Tuning a nanobody against an EVE domain protein

The target is an EVE domain-containing protein from Rhodococcus sp. SBT000017. The site spans several strands, the helices and loops beside them, and the tail of the chain shown.

Target sequence: MIKCNPHKTDLAPMVASVKAHEHWCVADNYRTRLMVPGQPVLFWVSSHPRRGIWGAGTLTGTPVPGPQWKVASDIVLFDEPILASGIQSIAALSALEVFRSPQQSNPSWVDASAWAVIRQLLPSMM

Starting nanobody: DVQLQASGGGSVQAGGSLRLSCVASQNISEFFAMGWYRQVPGSQRERVALITNRRTNYAGSVEGRFTISRDNAKNSIYLQMNNLKPEDSAVYYCRAQSFTDYWGQGTQVTVSS

Predicted structure:
Amino acid sequence: MIKCNPHKTDLAPMVASVKAHEHWCVADNYRTRLMVPGQPVLFWVSSHPRRGIWGAGTLTGTPVPGPQWKVASDIVLFDEPILASGIQSIAALSALEVFRSPQQSNPSWVDASAWAVIRQLLPSMM
Amino acid sequence: DVQLQASGGGSVQAGGSLRLSCVASQNISEFFAMGWYRQVPGSQRERVALITNRRTNYAGSVEGRFTISRDNAKNSIYLQMNNLKPEDSAVYYCRAQSFTDYWGQGTQVTVSS
Repeated sequence: MIKCNPHKTDLAPMVASVKAHEHWCVADNYRTRLMVPGQPVLFWVSSHPRRGIWGAGTLTGTPVPGPQWKVASDIVLFDEPILASGIQSIAALSALEVFRSPQQSNPSWVDASAWAVIRQLLPSMM
Repeated sequence: DVQLQASGGGSVQAGGSLRLSCVASQNISEFFAMGWYRQVPGSQRERVALITNRRTNYAGSVEGRFTISRDNAKNSIYLQMNNLKPEDSAVYYCRAQSFTDYWGQGTQVTVSS
């Protein structure tokens, strides 16, 4: 997951364009070093009344080293977020890193079994 | 693997209209979003229009002139392009977005002054 704190990054431009920002700060760790183009990514909004998954997409590059490491992504925002309260009520998802370690730097991990469950919650063009 | 077939491009005089079509090889209801992008040689591909389940979004340069629509029964999206200008000349690509990113081959639009 790529996490956005609305107290640090304005949501309004992203909502208006139906797209998250292209570049996000990531920590220099082994999780970041596993990021490759084409990987699925979930967009998590923290510290918000509608906290949860607001969008999804793919990574478009490898992480770029610098004073703050960054990664590129192409994320579309959903019409409605999937609320954290609904996600946390599902036993298979209650131990996600976004719940266990809410202050953890980007990225947050989602294991294969949790991913399979999350995929079933995602909205589509009906 | 998903295939996207874009069509409906061509040559038209300024002020004219064209309608682009993009047919997907699977139900478009399975994507998060679909859209139209365009590219002129030597430039980056730019988003022209996006459609989700309930929302549409347009580039400012085409707003009020272009309309994106969909027909789930035909697995298709469309771009109605009205009041075309020479600066609208480009290759137009359709895109389907899920956890895999799918692109059509493109269709050329040429607007003569």

All structures and binding outcomes here are computational estimates, and none has been measured. Residues are numbered sequentially along each chain, not by an antibody scheme. Each mutant is compared with the parent, the best design so far, and mutations are always in the binder, whose binding loops are CDR1, CDR2 and CDR3.

What does N53→V in CDR2 do?

Result: It is expected to reduce affinity. Valine still lies against target M125 and M126, exchanging asparagine's hydrogen bond to the M126 backbone for a main-chain bond with M125. Nearby packing shifts too, leaving no clear cause. The starting design remains the parent.

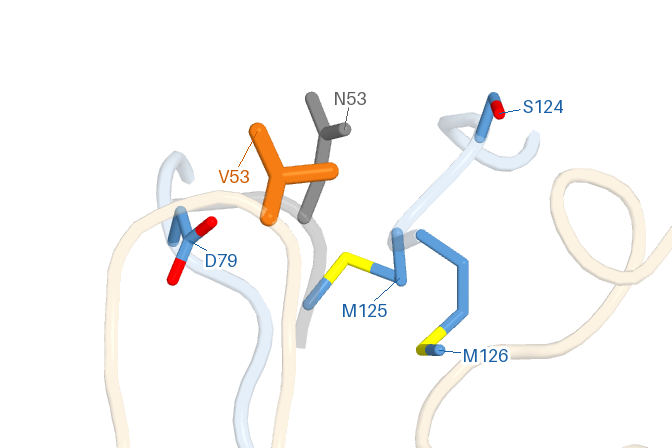
N53→V beside target M125 and M126, with the old side chain gray, the new one orange and target residues blue. Here and below, any dashes link polar atoms that lie close in one sampled model; the text counts only contacts that most of the models share.

How do Q97→R and S98→Y in CDR3 fare?

Result: Predicted affinity is about the same, and the parent stays. R97 keeps the hydrogen bond to the target D74 backbone and adds a salt bridge there, but gives up contact with target V76. Position 98 only grazes the target either way.

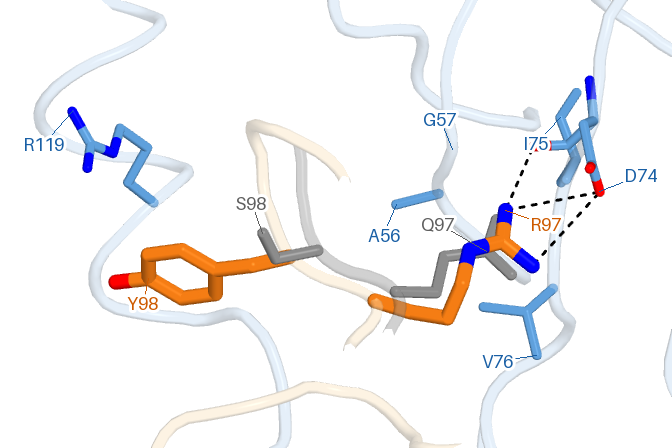
Q97→R and S98→Y with target D74, V76 and R119.

What follows from A33→G and T100→R?

Result: The pair is expected to reduce affinity and is dropped. Glycine lacks the methyl group that rests on target V76, and R100 finds no lasting partner. Lost hydrophobic contact is a plausible cause, though neither mutation is tested alone.

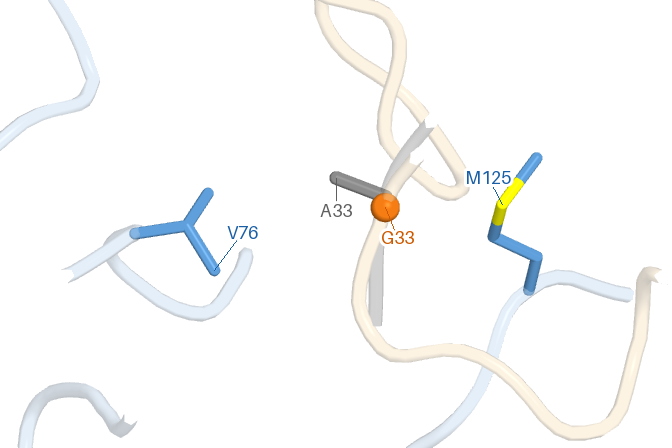
A33→G with target V76 and M125.

What about T52→V with N57→D?

Result: This mutant is expected to reduce affinity greatly and is set aside. In the parent, T52 hydrogen-bonds to target D79, while N57 bonds to the backbone of target A16 and touches S17. The mutant cannot be placed reliably on the target, so its contacts are unknown.

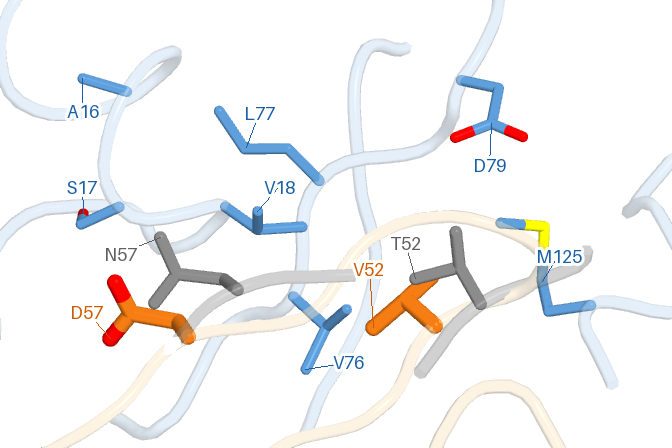
T52→V and N57→D with target A16, S17 and D79.

And T52→G with N57→G?

Result: These are expected to reduce affinity, so the parent stands. Glycines remove both hydrogen-bonding side chains and may loosen the loop, but the binding geometry is again too uncertain to interpret.

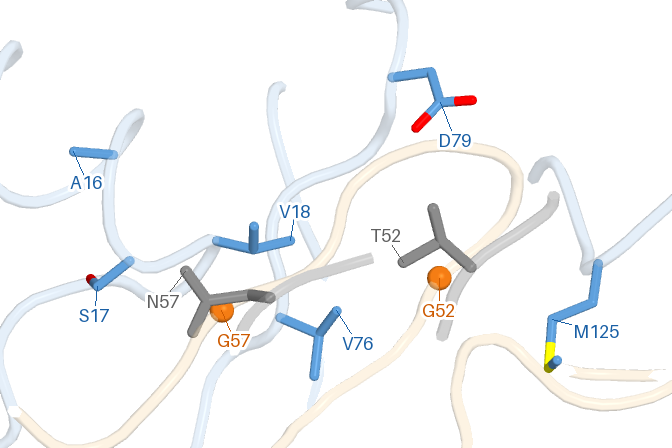
T52→G and N57→G with target A16, S17 and D79.

What does N57→S do alone?

Result: Affinity is expected to stay roughly level, and the mutation is not adopted. Serine still touches target S17 and bonds to its backbone instead of that of A16. A small, neutral polar residue seems sufficient here.

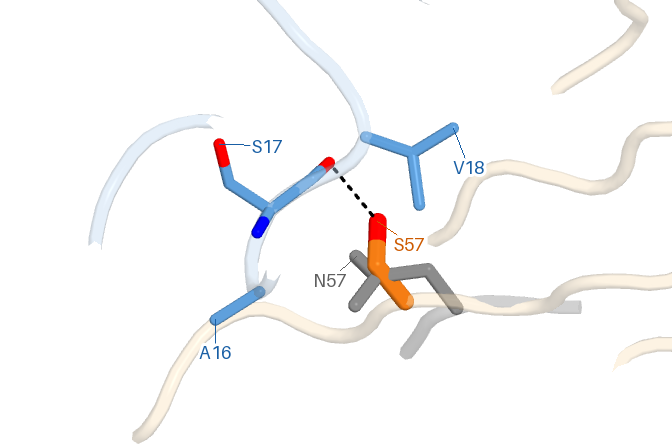
N57→S with target A16, S17 and V18.

How does the combination of E30→S, N53→S, N57→S and T100→G fare?

Result: It is expected to reduce affinity and is discarded. S53 bonds to target D79 in place of the M126 backbone, S57 behaves as before, and positions 30 and 100 lose their faint contacts. Binder S29 also loses its bond to target S124. No single mutation can be blamed.

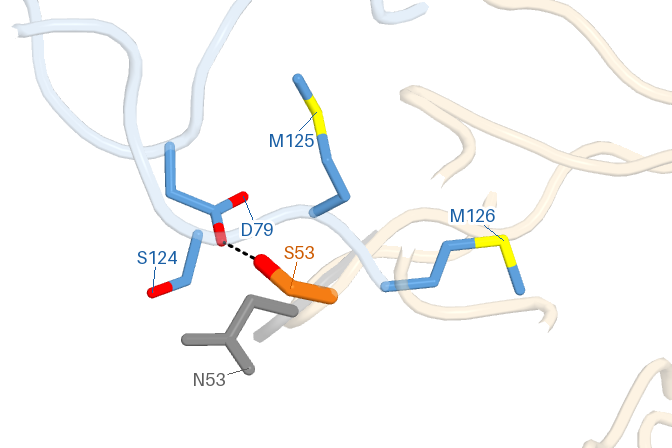
N53→S with target D79, M125 and M126.

What happens with R55→N and S98→T?

Result: Reduced affinity is predicted, and the parent is retained. R55 forms a salt bridge with target D79, lies along V18 and bonds to the backbone of V15 and F78. The shorter, neutral asparagine manages only a hydrogen bond to D79. Position 98 remains peripheral, so losing arginine is the likelier cause, though this pair cannot prove it.

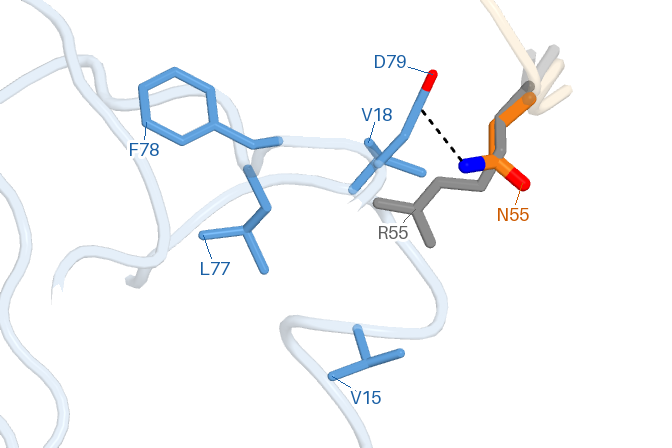
R55→N with target V15, V18, F78 and D79.

What comes of I28→S, E30→R, N53→T and S98→T?

Result: Together they are expected to enhance affinity, and this mutant becomes the parent. S28 has no stable contact, R30 brushes target R119, P123 and S124, and T98 stays marginal. T53 gives up asparagine's close contacts with the target's tail, while binder R70 gains a bond to the target M125 backbone. These contacts do not clearly explain the gain.

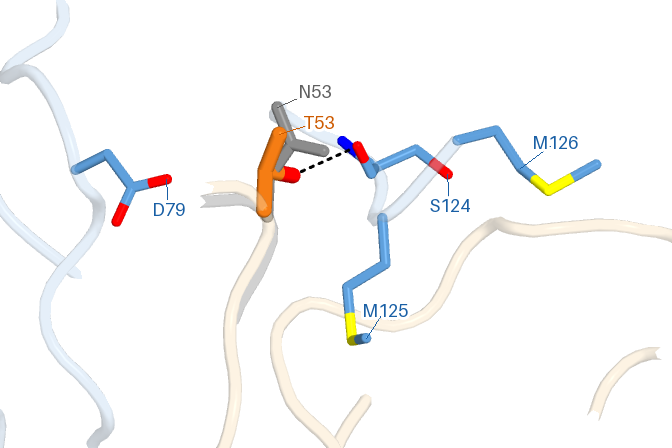
N53→T with target D79, S124, M125 and M126.

What do A33→V and R95→Q do?

Result: The pair is expected to enhance affinity and is carried forward. V33 keeps the contact with target V76 using a larger hydrophobic side chain, while Q95 loses the salt bridge to target D74. Binder L50 and Q97 now reach target K19, and binder R47 releases the target S17 backbone. Better packing may outweigh the losses, but the credit cannot be divided.

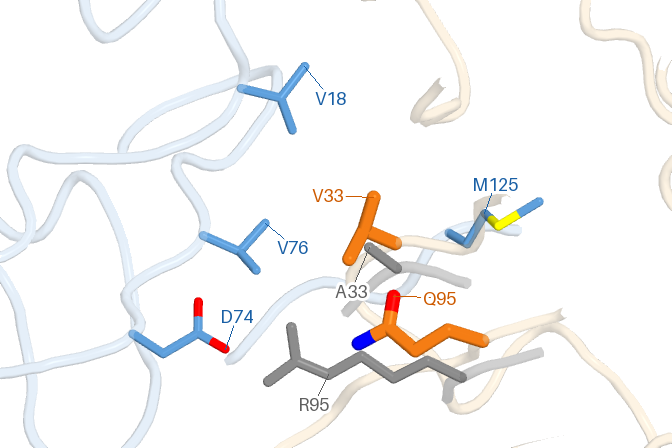
A33→V and R95→Q with target V18, D74 and V76.

How does F31→I in CDR1 fare?

Result: Enhanced affinity is predicted, making this the new parent. Phenylalanine engages target M125 through a main-chain bond. Isoleucine keeps that bond, nestles against M125 and adds a backbone bond to target S124. Binder R30 also reaches the target Q120 backbone and binder V33 meets target V18, although binder N57 loses its bond to target A16. The β-branched side chain may help align the loop with the target's tail.

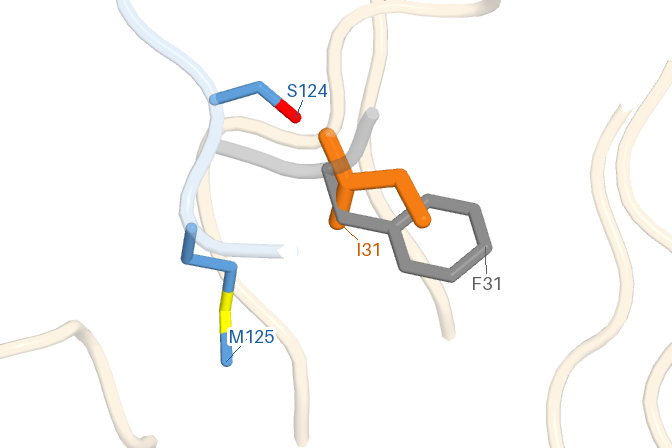
F31→I with target S124 and M125.

What about its isomer, through I31→L?

Result: Leucine is expected to reduce affinity, so I31 stays. The backbone bonds survive, but the side chain moves from target M125 to M126. Shape apparently matters here beyond hydrophobicity, since neither leucine nor phenylalanine fits against M125 as isoleucine does.

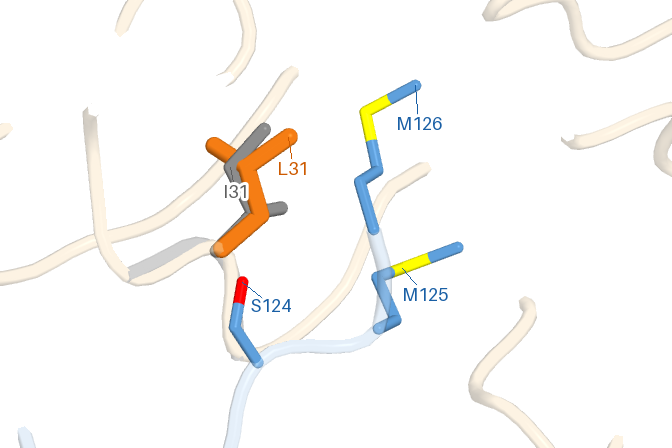
I31→L with target S124, M125 and M126.

What is the effect of R54→W with F99→Y?

Result: A large reduction in affinity is expected, and both are dropped. W54 holds on to target D79 but loses the salt bridge to E80. Y99 still meets target P40, W115 and L122 but leaves A56, G57 and T58. The lost charge could be responsible, as could a hydroxyl in a largely nonpolar patch.

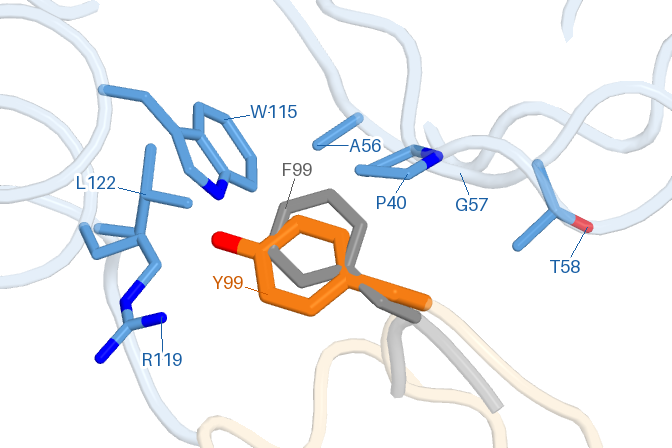
F99→Y with target P40, A56, G57, T58, W115 and L122.

What does N57→E do?

Result: It is expected to reduce affinity sharply and is not kept. Glutamate still touches target S17, but binder V33 and T52 lose target V18, and binder R47 comes near the like-charged target K19. Given that serine is tolerated, the added charge or length probably unsettles this edge of the interface.

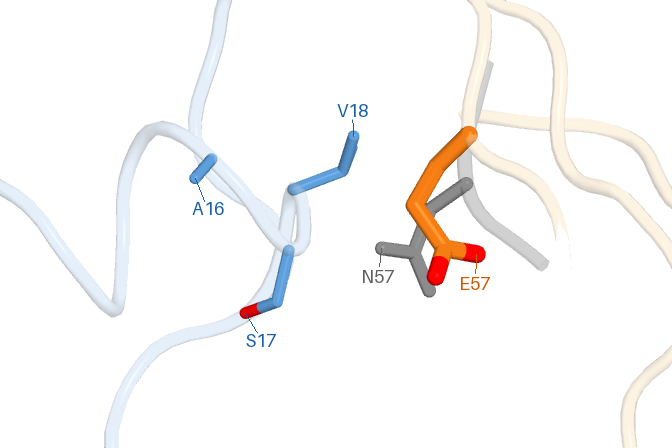
N57→E with target A16, S17 and V18.

How do R30→L, T52→I, N57→I and F99→Q fare together?

Result: Predicted affinity falls steeply, leaving the parent in place. In the parent, R30 bonds to the backbone of target Q120 and L122, T52 bonds to target D79, N57 touches target S17, and F99 covers the nonpolar patch. Reversing the polarity at all these positions may spoil the match, but no dependable model of the complex shows how.

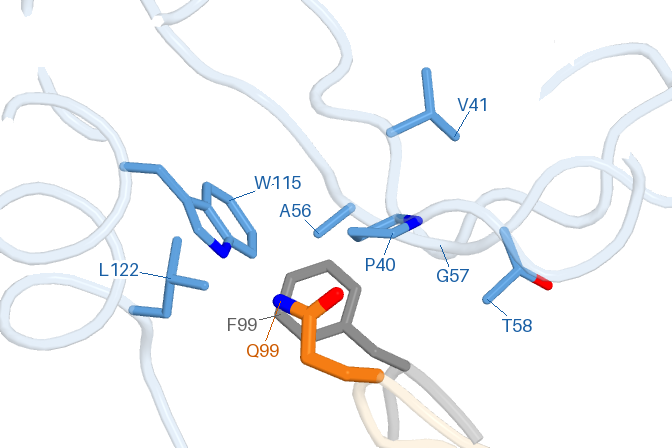
F99→Q, laid onto the parent's pose, with target P40, A56, W115 and L122.

What happens with R55→T?

Result: This mutation alone is expected to reduce affinity greatly, so R55 stays. Threonine still touches target V18, but a hydrogen bond replaces the salt bridge to D79, and the bonds to the target backbone at V15, L77 and F78 vanish. Binder V33 and T52 also lose target V18. As the asparagine mutant suggests too, arginine's reach and charge appear to matter.

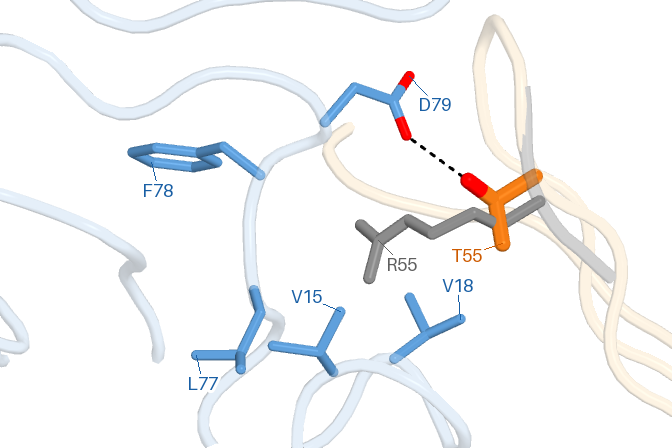
R55→T with target V15, V18, L77, F78 and D79.

What do R30→D and V33→I do?

Result: They are expected to reduce affinity by a wide margin and are not adopted. D30 gains a salt bridge to target R119 but loses arginine's bonds to the target backbone at Q120 and L122. I33 keeps valine's partners, target V18 and V76, while binder T52 loses V18. The lost bonds, crowding by isoleucine, or both may be responsible.

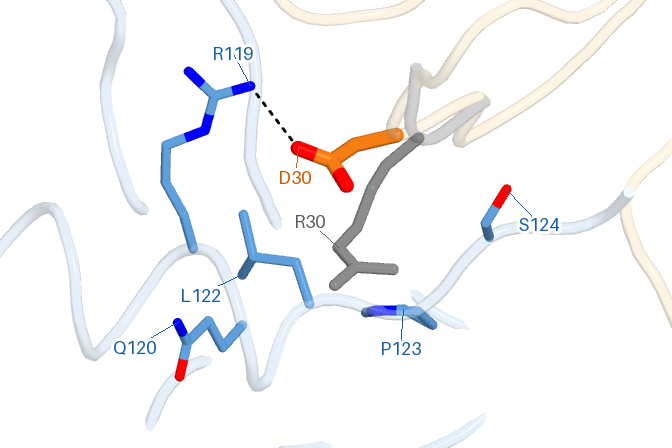
R30→D with target R119, Q120 and L122.

The best design overall carries I28→S, E30→R, F31→I, A33→V, N53→T, R95→Q and S98→T. Its predicted affinity is far above that of the start, and its interface is modelled with confidence.

Final nanobody: DVQLQASGGGSVQAGGSLRLSCVASQNSSRIFVMGWYRQVPGSQRERVALITTRRTNYAGSVEGRFTISRDNAKNSIYLQMNNLKPEDSAVYYCQAQTFTDYWGQGTQVTVSS

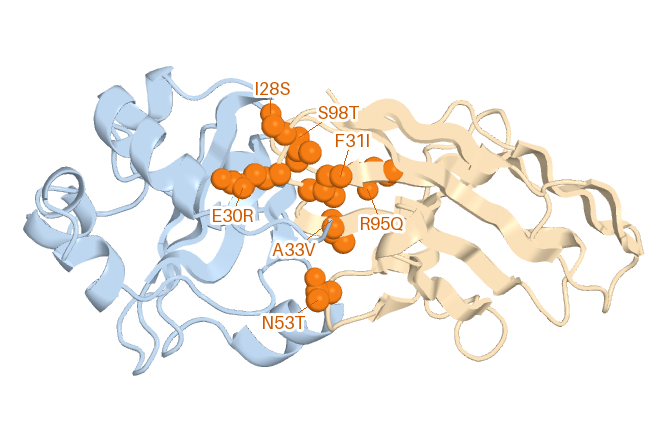
The final complex, with the target pale blue, the binder pale orange and side chains that differ from the start as orange spheres.

What does this target want from a binder? The predictions most directly favor arginine at binder position 55, reaching target D79 and the nearby backbone, and isoleucine at 31, fitted against target M125. At binder position 57 they favor a small, neutral polar residue such as asparagine or serine.

Combined mutations give less direct support for binder R30 beside the target backbone at Q120 and L122, binder T52 and R54 at the target's acidic D79 and E80, binder V33 over target V18 and V76, and binder F99 among target P40, W115 and L122. Binder F32, never mutated, adds hydrophobic contact with target A56, V76, F78 and L122.

In the binder, the predictions argue against shortening R55, placing an acid at 57 or using leucine at 31, and more tentatively against replacing T52 or making 99 polar. They do not consistently reward salt bridges: the favored design gives one up at target D74, while mutants that add one at target D74 or R119 show no predicted gain.